# Fitting a minibinder to dynein light chain roadblock

The target, dynein light chain roadblock from Neoptera: MSQEVEETLKRIQSHKGVVGTIVVNNEGIPVKSTLDNTSTVQYAGLMSQLSDKARSVVRDLDPSNDLSFLRVRSKKHEIMVAPDKDFLLIVIQNPTD

The starting binder, 63 residues long: MSIIVKVKKLPNGKYKWIKIIKENGKEKTKEFEVTASERSLNRKINLIEKIAFGLEYEEIEIE

In silico complex, binder last:
Amino acid sequence: MSQEVEETLKRIQSHKGVVGTIVVNNEGIPVKSTLDNTSTVQYAGLMSQLSDKARSVVRDLDPSNDLSFLRVRSKKHEIMVAPDKDFLLIVIQNPTD
Amino acid sequence: MSIIVKVKKLPNGKYKWIKIIKENGKEKTKEFEVTASERSLNRKINLIEKIAFGLEYEEIEIE
């Protein structure tokens, strides 16, 4: 992973309320994380499954479309997922805006 | 802050990036060579920043 990409990951982690950033490869393995290993594996696995289903829904509604971004807000967190061909980017934020 | 990335595809399958960063009336320019995977990941990071944090971001393909 290049230095420029690493710097960009650091920038997103520095935004207000961001508590975690995870990059998951296309095999489901976390390759970069700011969280502990247990949390990383939980988020990576669960959000990969959810993202796959969301992509299926988008494609079922319009086969020429594709999921670009998923945002899930809960009582304690907002979880943002940006799927990519080679990676899945997961950002966890406190919902204080 | 705003970021403009001018992208040139190279013969070896990598990309030349010319990144122009404007912040508080100041402008910085950086140049990088990145793989296709690195370009794609950075675009996703910038997408989150644009949607969630108000980053102005644009990518322009050149040549």
């Amino acid at each position: 992973m290049s230095q420029e990409v690493e710097e960009t990951l650091k920038r997103i982690q520095s935004h207000k309320g961001v508590v975690g950033t995870i990059v998951v490869n296309n095999e489901g393995i976390p390759v970069k994380s700011t969280l502990d290993n247990t949390s990383t594996v939980q988020y990576a696995g669960l959000m990969s499954q959810l993202s796959d289903k969301a992509r299926s829904v988008v494609r079922d509604l319009d086969p020429s479309n594709d999921l670009s971004f998923l945002r899930v807000r809960s009582k304690k967190h907002e979880i943002m997922v940006a799927p990519d061909k080679d990676f899945l980017l997961i950002v966890i934020q406190n919902p204080t805006d | 802050m705003s970021i403009i990335v001018k992208v040139k595809k190279l013969p070896n399958g990598k990309y030349k990036w010319i990144k122009i960063i404007k912040e508080n009336g100041k402008e910085k320019t950086k140049e990088f060579e990145v793989t296709a995977s690195e370009r794609s990941l950075n675009r996703k990071i910038n997408l989150i920043e644009k949607i969630a944090f108000g980053l102005e971001y644009e990518e322009i393909e050149i040549e």

The binder's helix lies on a hydrophobic surface that includes the target's Val5, Leu9, Ile12, Phe69, Met80 and Leu89. The target's Glu4, Glu7, Arg11, Asp84 and Asp86 form a charged rim.

All structures and outcomes here are computed, and none has been measured in a laboratory. Each trial swaps binder residues in the best design so far, called the reference.

## Lysine 19 to serine, alanine 36 to proline

Lys19, on a strand, makes a salt bridge with target Glu4, while the helical Ala36 has no lasting contact. True or false: this variant binds less tightly than the reference? False; predicted binding is roughly equal, so neither swap is kept. Ser19 only grazes Glu4, but a new hydrogen bond there from binder Trp17 may compensate.

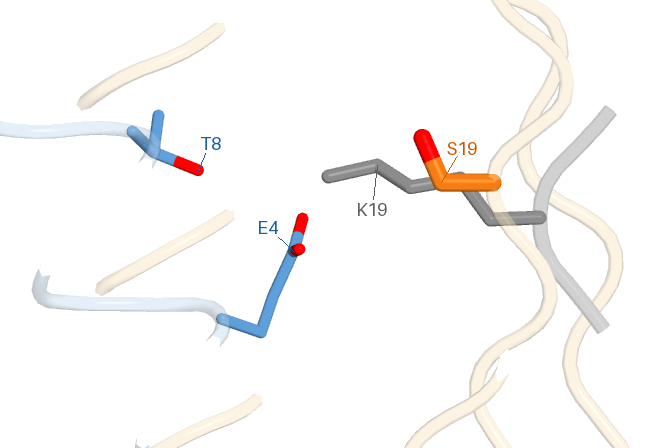
Lysine 19 to serine beside target Glu4 and Thr8, with the old side chain gray, the new orange and target residues blue. Here and below, any dashes link polar atoms that lie close in one sampled model; only those that persist from model to model count as bonds in the text.

## Asparagine 42 to leucine

Asn42, on the helix, hydrogen-bonds to target Thr8. Should leucine go into affinity maturation? Yes; it is predicted to boost binding, and this becomes the reference. Leu42 rests against target Glu4, Val5 and Thr8, suggesting that nonpolar packing is worth more here than the hydrogen bond.

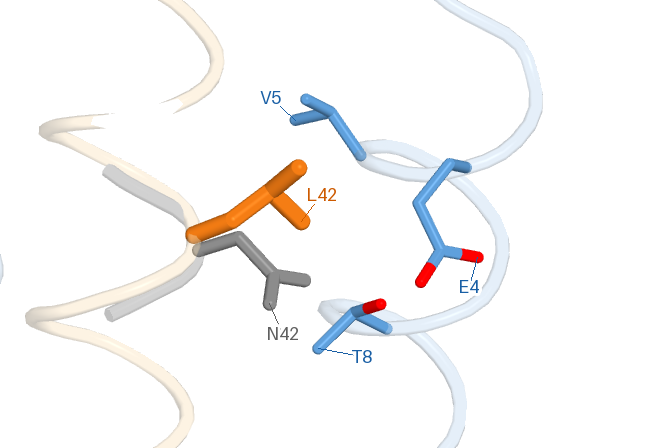
Asparagine 42 to leucine beside target Glu4, Val5 and Thr8.

## Phenylalanine 32 to serine, isoleucine 45 to leucine

Phe32, on a strand, touches target Gln3 and Glu4; the helical Ile45 meets target Thr8, Leu9, Ile12 and Leu89. What happens to affinity? It is predicted to rise, and both swaps join the reference. Ser32 scarcely reaches Glu4, while Leu45 keeps isoleucine's partners. Leucine's shape may fit better, though neither swap can claim the credit alone.

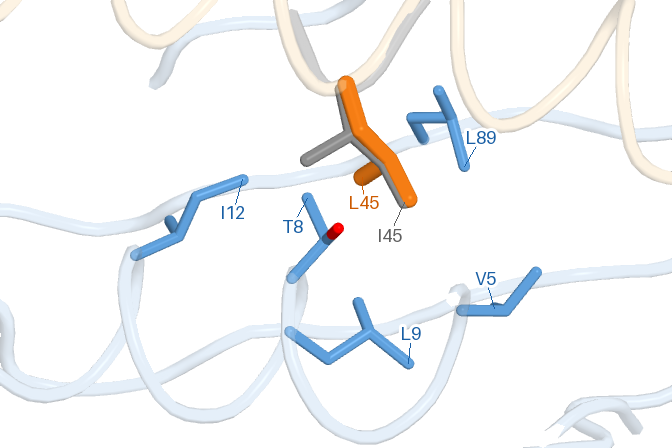
Isoleucine 45 to leucine among target Thr8, Leu9, Ile12 and Leu89.

## Lysine 30 to threonine, lysine 44 to arginine

Lys30, on a strand, pairs with target Glu7; the helical Lys44 touches target Asp84 and Pro83's backbone. Does the variant still hold on as well? Yes, about as well in the model, and the reference stands. Thr30 loses its salt bridge while Arg44 gains one with Asp84, perhaps an even trade.

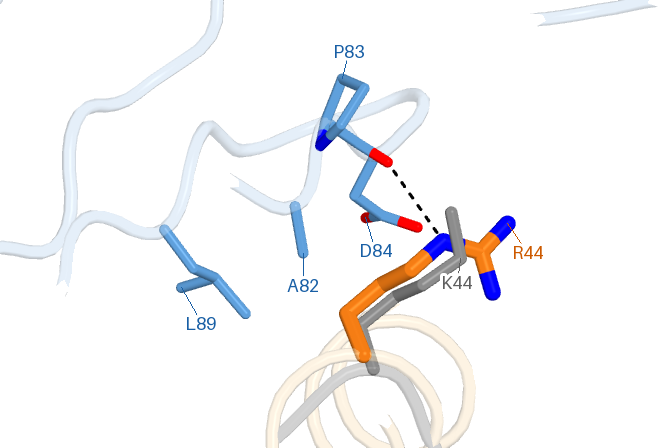
Lysine 44 to arginine beside target Pro83 and Asp84.

## Isoleucine 3 to leucine, leucine 42 to tyrosine

Ile3, on a strand, grazes target Arg11; Leu42 sits against target Glu4, Val5 and Thr8. True or false: this variant binds less tightly? True, far less tightly by prediction, so both swaps are dropped. Leu3 makes no lasting contact, and Tyr42 hydrogen-bonds to target Ser2 but leaves Thr8. The ring may be too bulky, though its effect is not isolated.

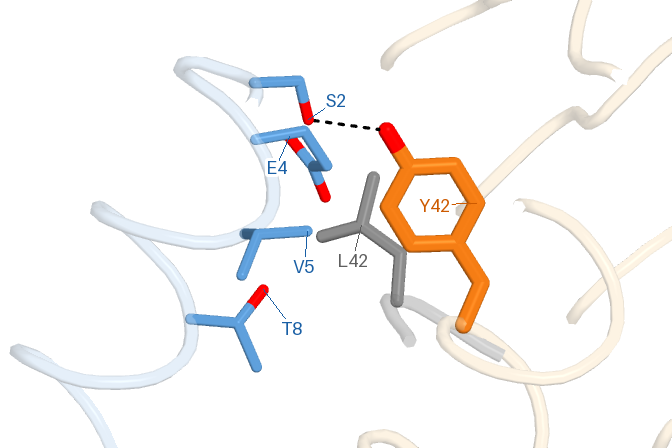
Leucine 42 to tyrosine beside target Ser2, Glu4, Val5 and Thr8.

## Lysine 19 to serine

Lys19 now pairs with target Glu4 and Glu7, close to the like-charged Arg11. Should serine go into affinity maturation? It is optional; predicted binding seems unaffected, and lysine stays. Ser19 gives up the salt bridges, but relief from repulsion may offset that loss.

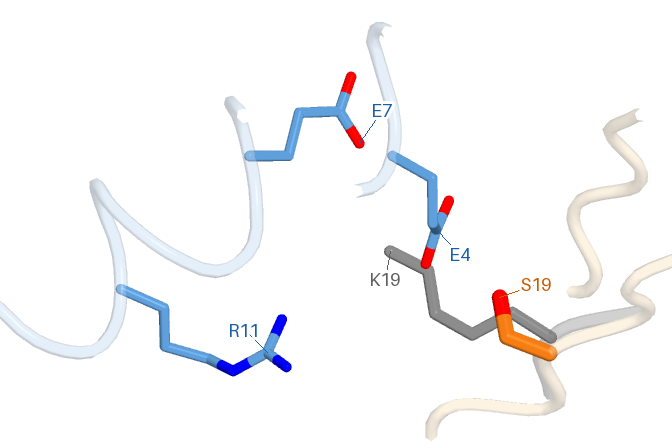
Lysine 19 to serine near target Glu4, Glu7 and Arg11.

## Leucine 41 to valine, leucine 45 to phenylalanine

On the helix, Leu41 touches target Val5, Phe87 and Leu89, and Leu45 fills the neighboring patch. What do these swaps do to affinity? Predicted affinity falls, so the leucines stay. Val41 no longer reaches Leu89, while Phe45 adds Val5. Valine may leave a gap, or the ring may crowd the patch.

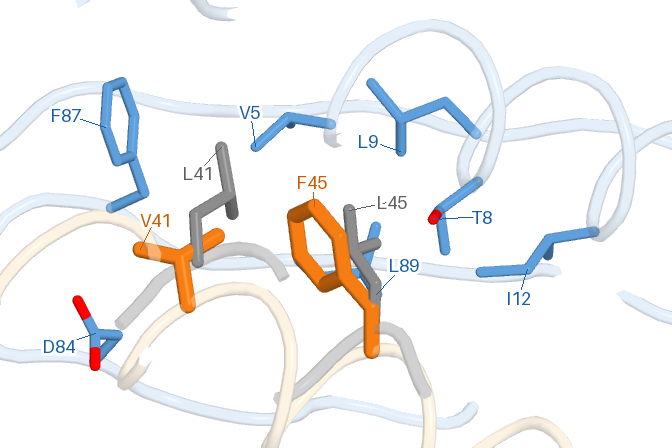
Leucine 41 to valine and leucine 45 to phenylalanine among target Val5, Ile12, Phe87 and Leu89.

## Leucine 42 to phenylalanine, isoleucine 51 to methionine

Leu42 meets target Glu4, Val5 and Thr8; Ile51, late in the helix, meets target Phe69. Does the variant hold on as well as before? No, it is predicted to hold far less well and is discarded. It cannot be reliably placed on the target, so contacts offer no explanation, but the tyrosine trial also casts suspicion on a ring at 42.

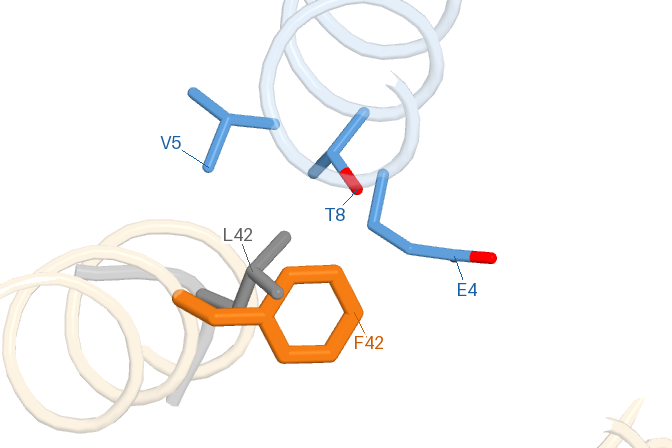
Leucine 42 to phenylalanine with target Glu4, Val5 and Thr8.

## Lysine 30 to arginine, leucine 45 to methionine

Lys30 pairs with target Glu7, and Leu45 lies among target Thr8, Leu9, Ile12 and Leu89. True or false: these swaps loosen binding? False; computed binding is roughly equal, leaving the reference unchanged. Arg30 keeps the salt bridge, and Met45 covers the same patch plus target Val5, plausibly because its flexible chain adapts.

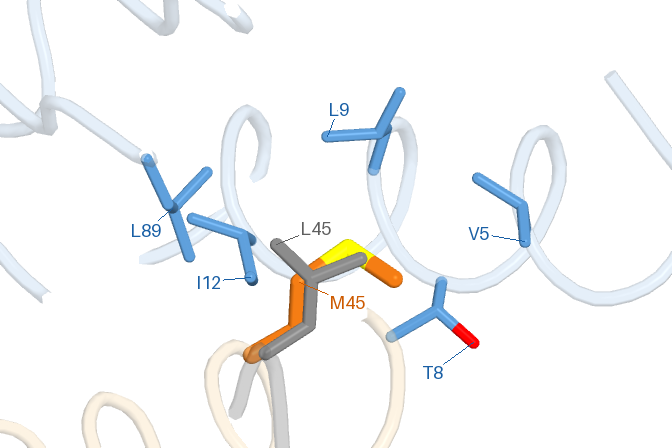
Leucine 45 to methionine among target Val5, Leu9, Ile12 and Leu89.

## Lysine 30 to valine, isoleucine 51 to histidine

Lys30 bridges to target Glu7, and Ile51 leans on target Phe69. Do these swaps belong in affinity maturation? They are optional, with little predicted effect, and are left out. Val30 loses contact, while His51 still meets Phe69 and makes a backbone hydrogen bond to target Arg71. Position 51 apparently tolerates some polarity.

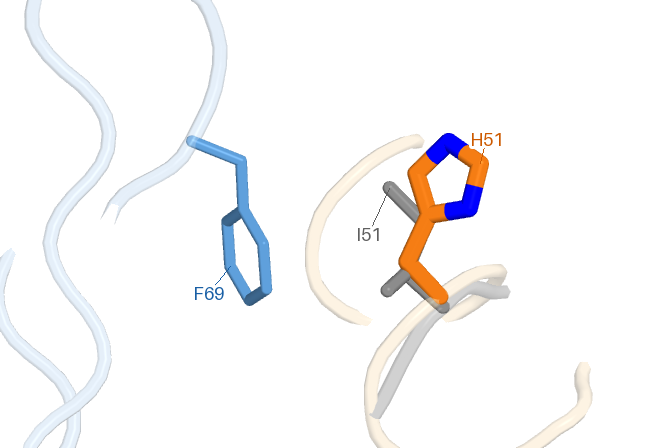
Isoleucine 51 to histidine beside target Phe69.

## Glutamate 38 to arginine, serine 40 to leucine

Early in the helix, Glu38 touches target Val5 and hydrogen-bonds to the backbone of target Ser2; Ser40 hydrogen-bonds to target Asp84. What happens to affinity? It falls steeply in the prediction, and neither swap is kept. No trustworthy bound arrangement emerges. Losing either hydrogen bond could be responsible, since arginine cannot replace glutamate as an acceptor and leucine's side chain is nonpolar.

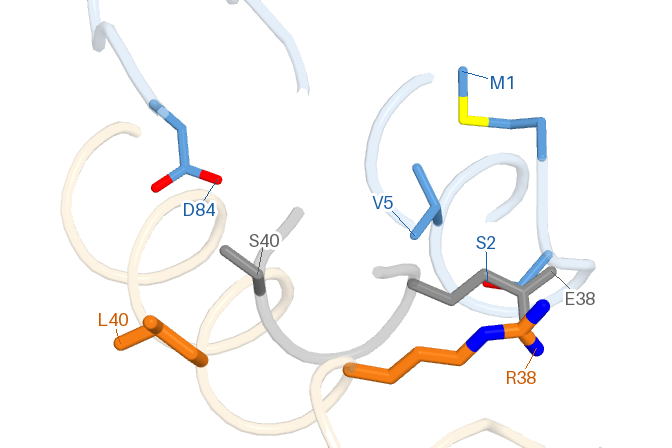
Glutamate 38 to arginine and serine 40 to leucine with target Ser2, Val5 and Asp84.

## Lysine 30 to threonine, serine 40 to lysine

Lys30 and Ser40 engage target Glu7 and Asp84, respectively. Does this variant keep its hold? Yes, about as well by prediction, so the reference stands. Thr30 loses contact, while Lys40 forms a salt bridge with target Asp86. This acidic edge seems to accept either a hydroxyl or a positive charge.

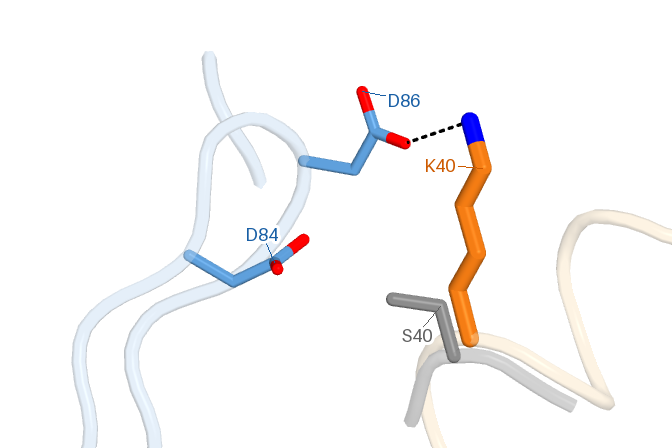
Serine 40 to lysine beside target Asp84 and Asp86.

## Phenylalanine 53 to isoleucine, leucine 55 to isoleucine

Phe53, late in the helix, touches target His15, Val18 and Gln93; Leu55, in a loop, brushes target Arg11. True or false: this variant binds less tightly? False; modelled binding is similar, and the reference stays. Ile53 retains only His15 and Ile55 has no steady partner, suggesting that the lost contacts contribute little.

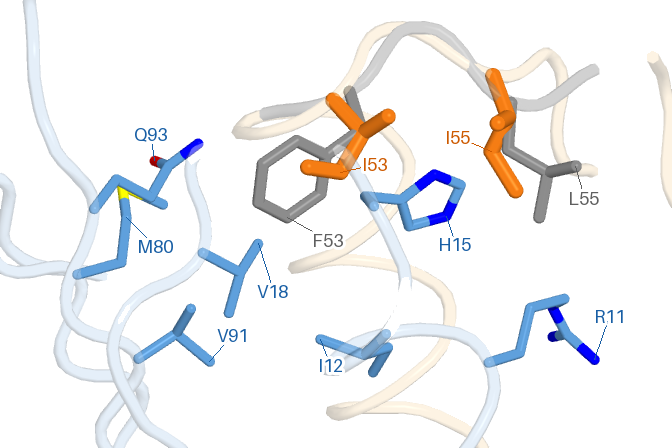
Phenylalanine 53 to isoleucine and leucine 55 to isoleucine near target Arg11, His15, Val18 and Gln93.

## Tryptophan 17 to phenylalanine

Trp17, on a strand, lies against target Glu4 and hydrogen-bonds to it. Should phenylalanine go into affinity maturation? It is optional; predicted binding hardly moves, and the swap is set aside. Phe17 only skims Glu4, but binder Ser32 picks up a hydrogen bond there, possibly compensating.

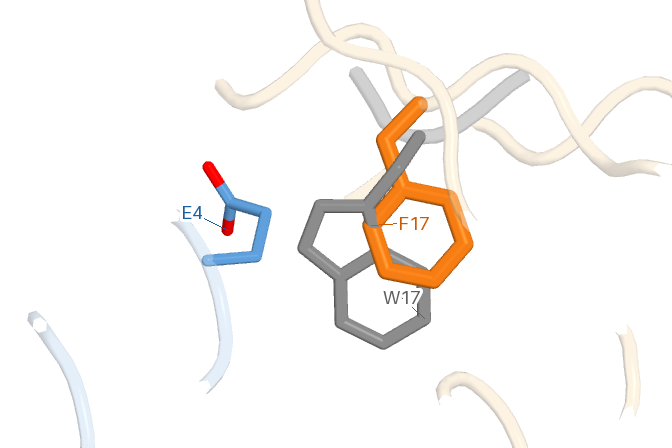
Tryptophan 17 to phenylalanine beside target Glu4.

## Leucine 55 to valine

Leu55 just reaches target Arg11. What happens to affinity with valine? Predicted affinity holds steady, and leucine remains. Val55 makes only a glancing contact with target His15, so this loop position probably matters little.

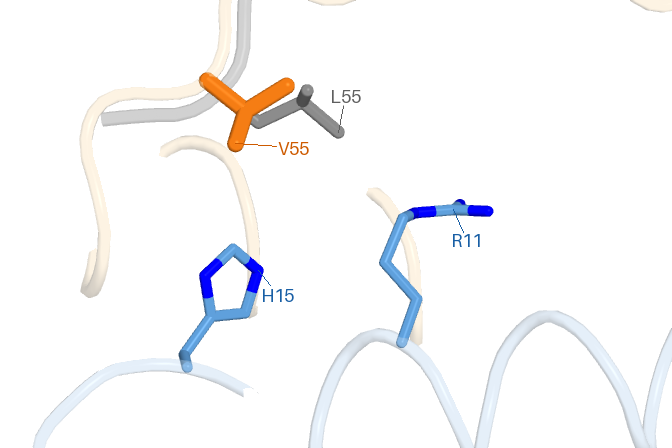
Leucine 55 to valine near target Arg11 and His15.

## Tryptophan 17 to tyrosine, isoleucine 48 to phenylalanine

Trp17 hydrogen-bonds to target Glu4, while the helical Ile48 touches target Phe69, Ala82 and Leu89. Does the variant still hold on as well? Yes, and it is predicted to hold even better, becoming the reference. Tyr17 touches Glu4 without the hydrogen bond, and Phe48 extends its packing to target Ile12, Met80 and Val91. Fuller occupation of this hydrophobic pocket is the likely reason, although the swaps are not tested separately.

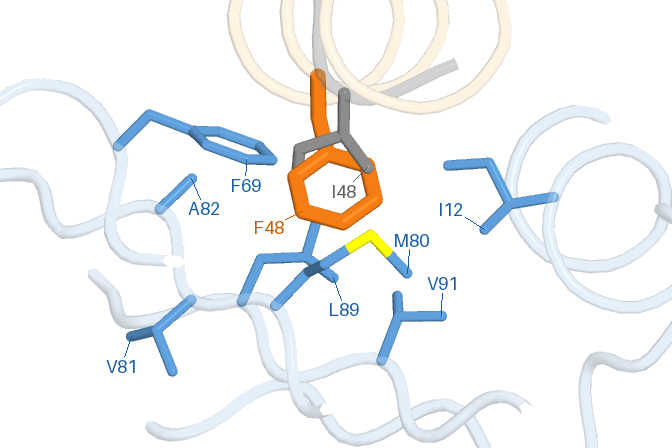
Isoleucine 48 to phenylalanine among target Ile12, Phe69, Met80, Ala82, Leu89 and Val91.

## Lysine 19 to serine, isoleucine 21 to valine

Lys19 pairs with target Glu4 and Glu7; its strand neighbor Ile21 has no lasting target contact. True or false: this variant binds less tightly? True, by prediction, so both swaps are dropped. Ser19 loses the salt bridges and Val21 stays out of contact. Since serine is tolerated in earlier trials, either Val21 disturbs the binder's own packing or this reference depends more on Lys19.

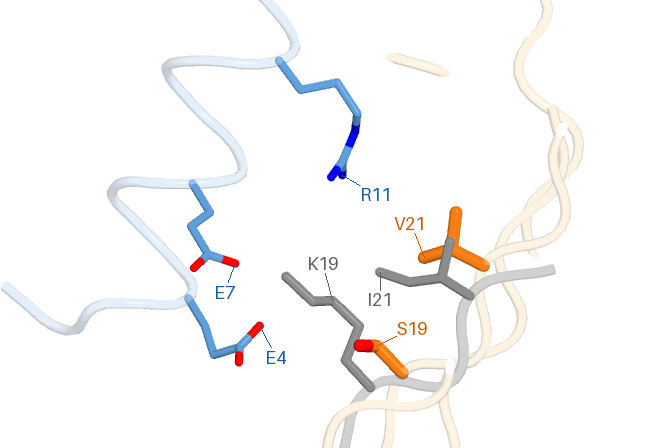
Lysine 19 to serine and isoleucine 21 to valine with target Glu4, Glu7 and Arg11.

## Lysine 30 to arginine

Lys30 now bridges to both target Glu4 and Glu7. Should arginine go into affinity maturation? No; it is predicted to undermine binding, and lysine stays. Arg30 pairs with Glu4 but merely touches Glu7, which also loses its bridge to binder Lys19. Earlier paired swaps at 30, arginine included, make little difference, so this sensitivity may be specific to the present charge network.

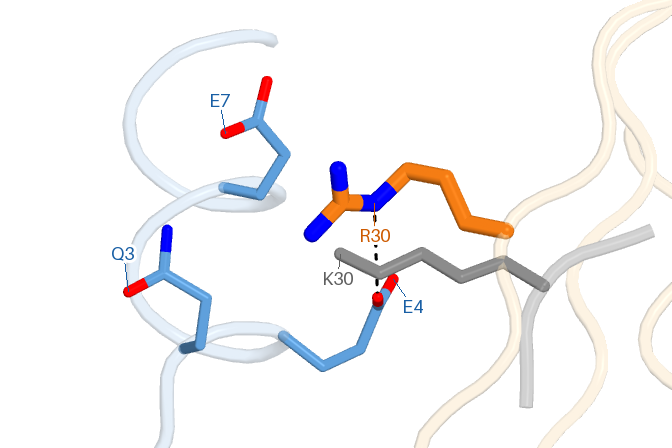
Lysine 30 to arginine beside target Glu4 and Glu7.

## Leucine 42 to alanine

Leu42 rests on target Glu4 and Val5. What happens to affinity with alanine? Predicted affinity falls sharply, so leucine stays. Ala42 hardly reaches Val5, and binder Glu38 loses its hydrogen bond to target Ser2. A methyl group is probably too small to support this part of the interface.

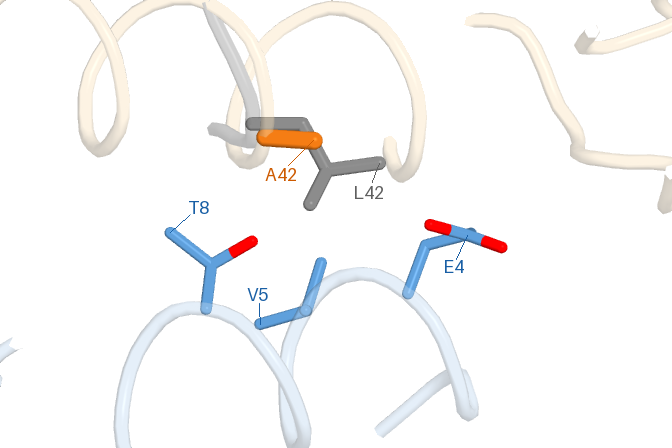
Leucine 42 to alanine beside target Glu4, Val5 and Thr8.

## What this target wants

The best design overall: MSIIVKVKKLPNGKYKYIKIIKENGKEKTKESEVTASERSLLRKLNLFEKIAFGLEYEEIEIE

It carries tryptophan 17 to tyrosine, phenylalanine 32 to serine, asparagine 42 to leucine, isoleucine 45 to leucine and isoleucine 48 to phenylalanine. It is predicted to bind far better than the start, with a confidently modelled interface.

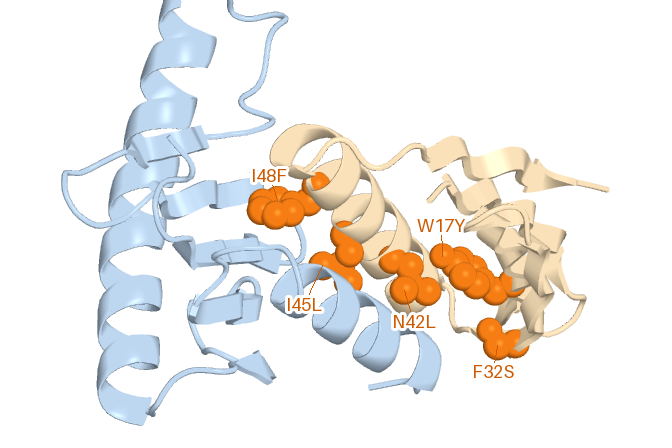
The final complex, with the target pale blue, the binder pale orange and side chains that differ from the start as orange spheres.

The predictions favor a binder helix with carefully sized hydrophobic side chains: leucine at 41 and 42, leucine or methionine at 45, and phenylalanine at 48. The evidence is clearest at 42, as the others change only in paired swaps. Around this core, the favored design keeps Glu38 against the target's Ser2 backbone, a polar residue at 40, and lysines at 19 and 30 facing target Glu4 and Glu7. Binder positions 17, 53 and 55 appear more forgiving.

The predictions argue against alanine at 42 and, in the final setting, arginine at 30. With less certainty about which swap is responsible, they also disfavor aromatic rings at 42, Val41 with Phe45, Arg38 with Leu40, and Ser19 with Val21.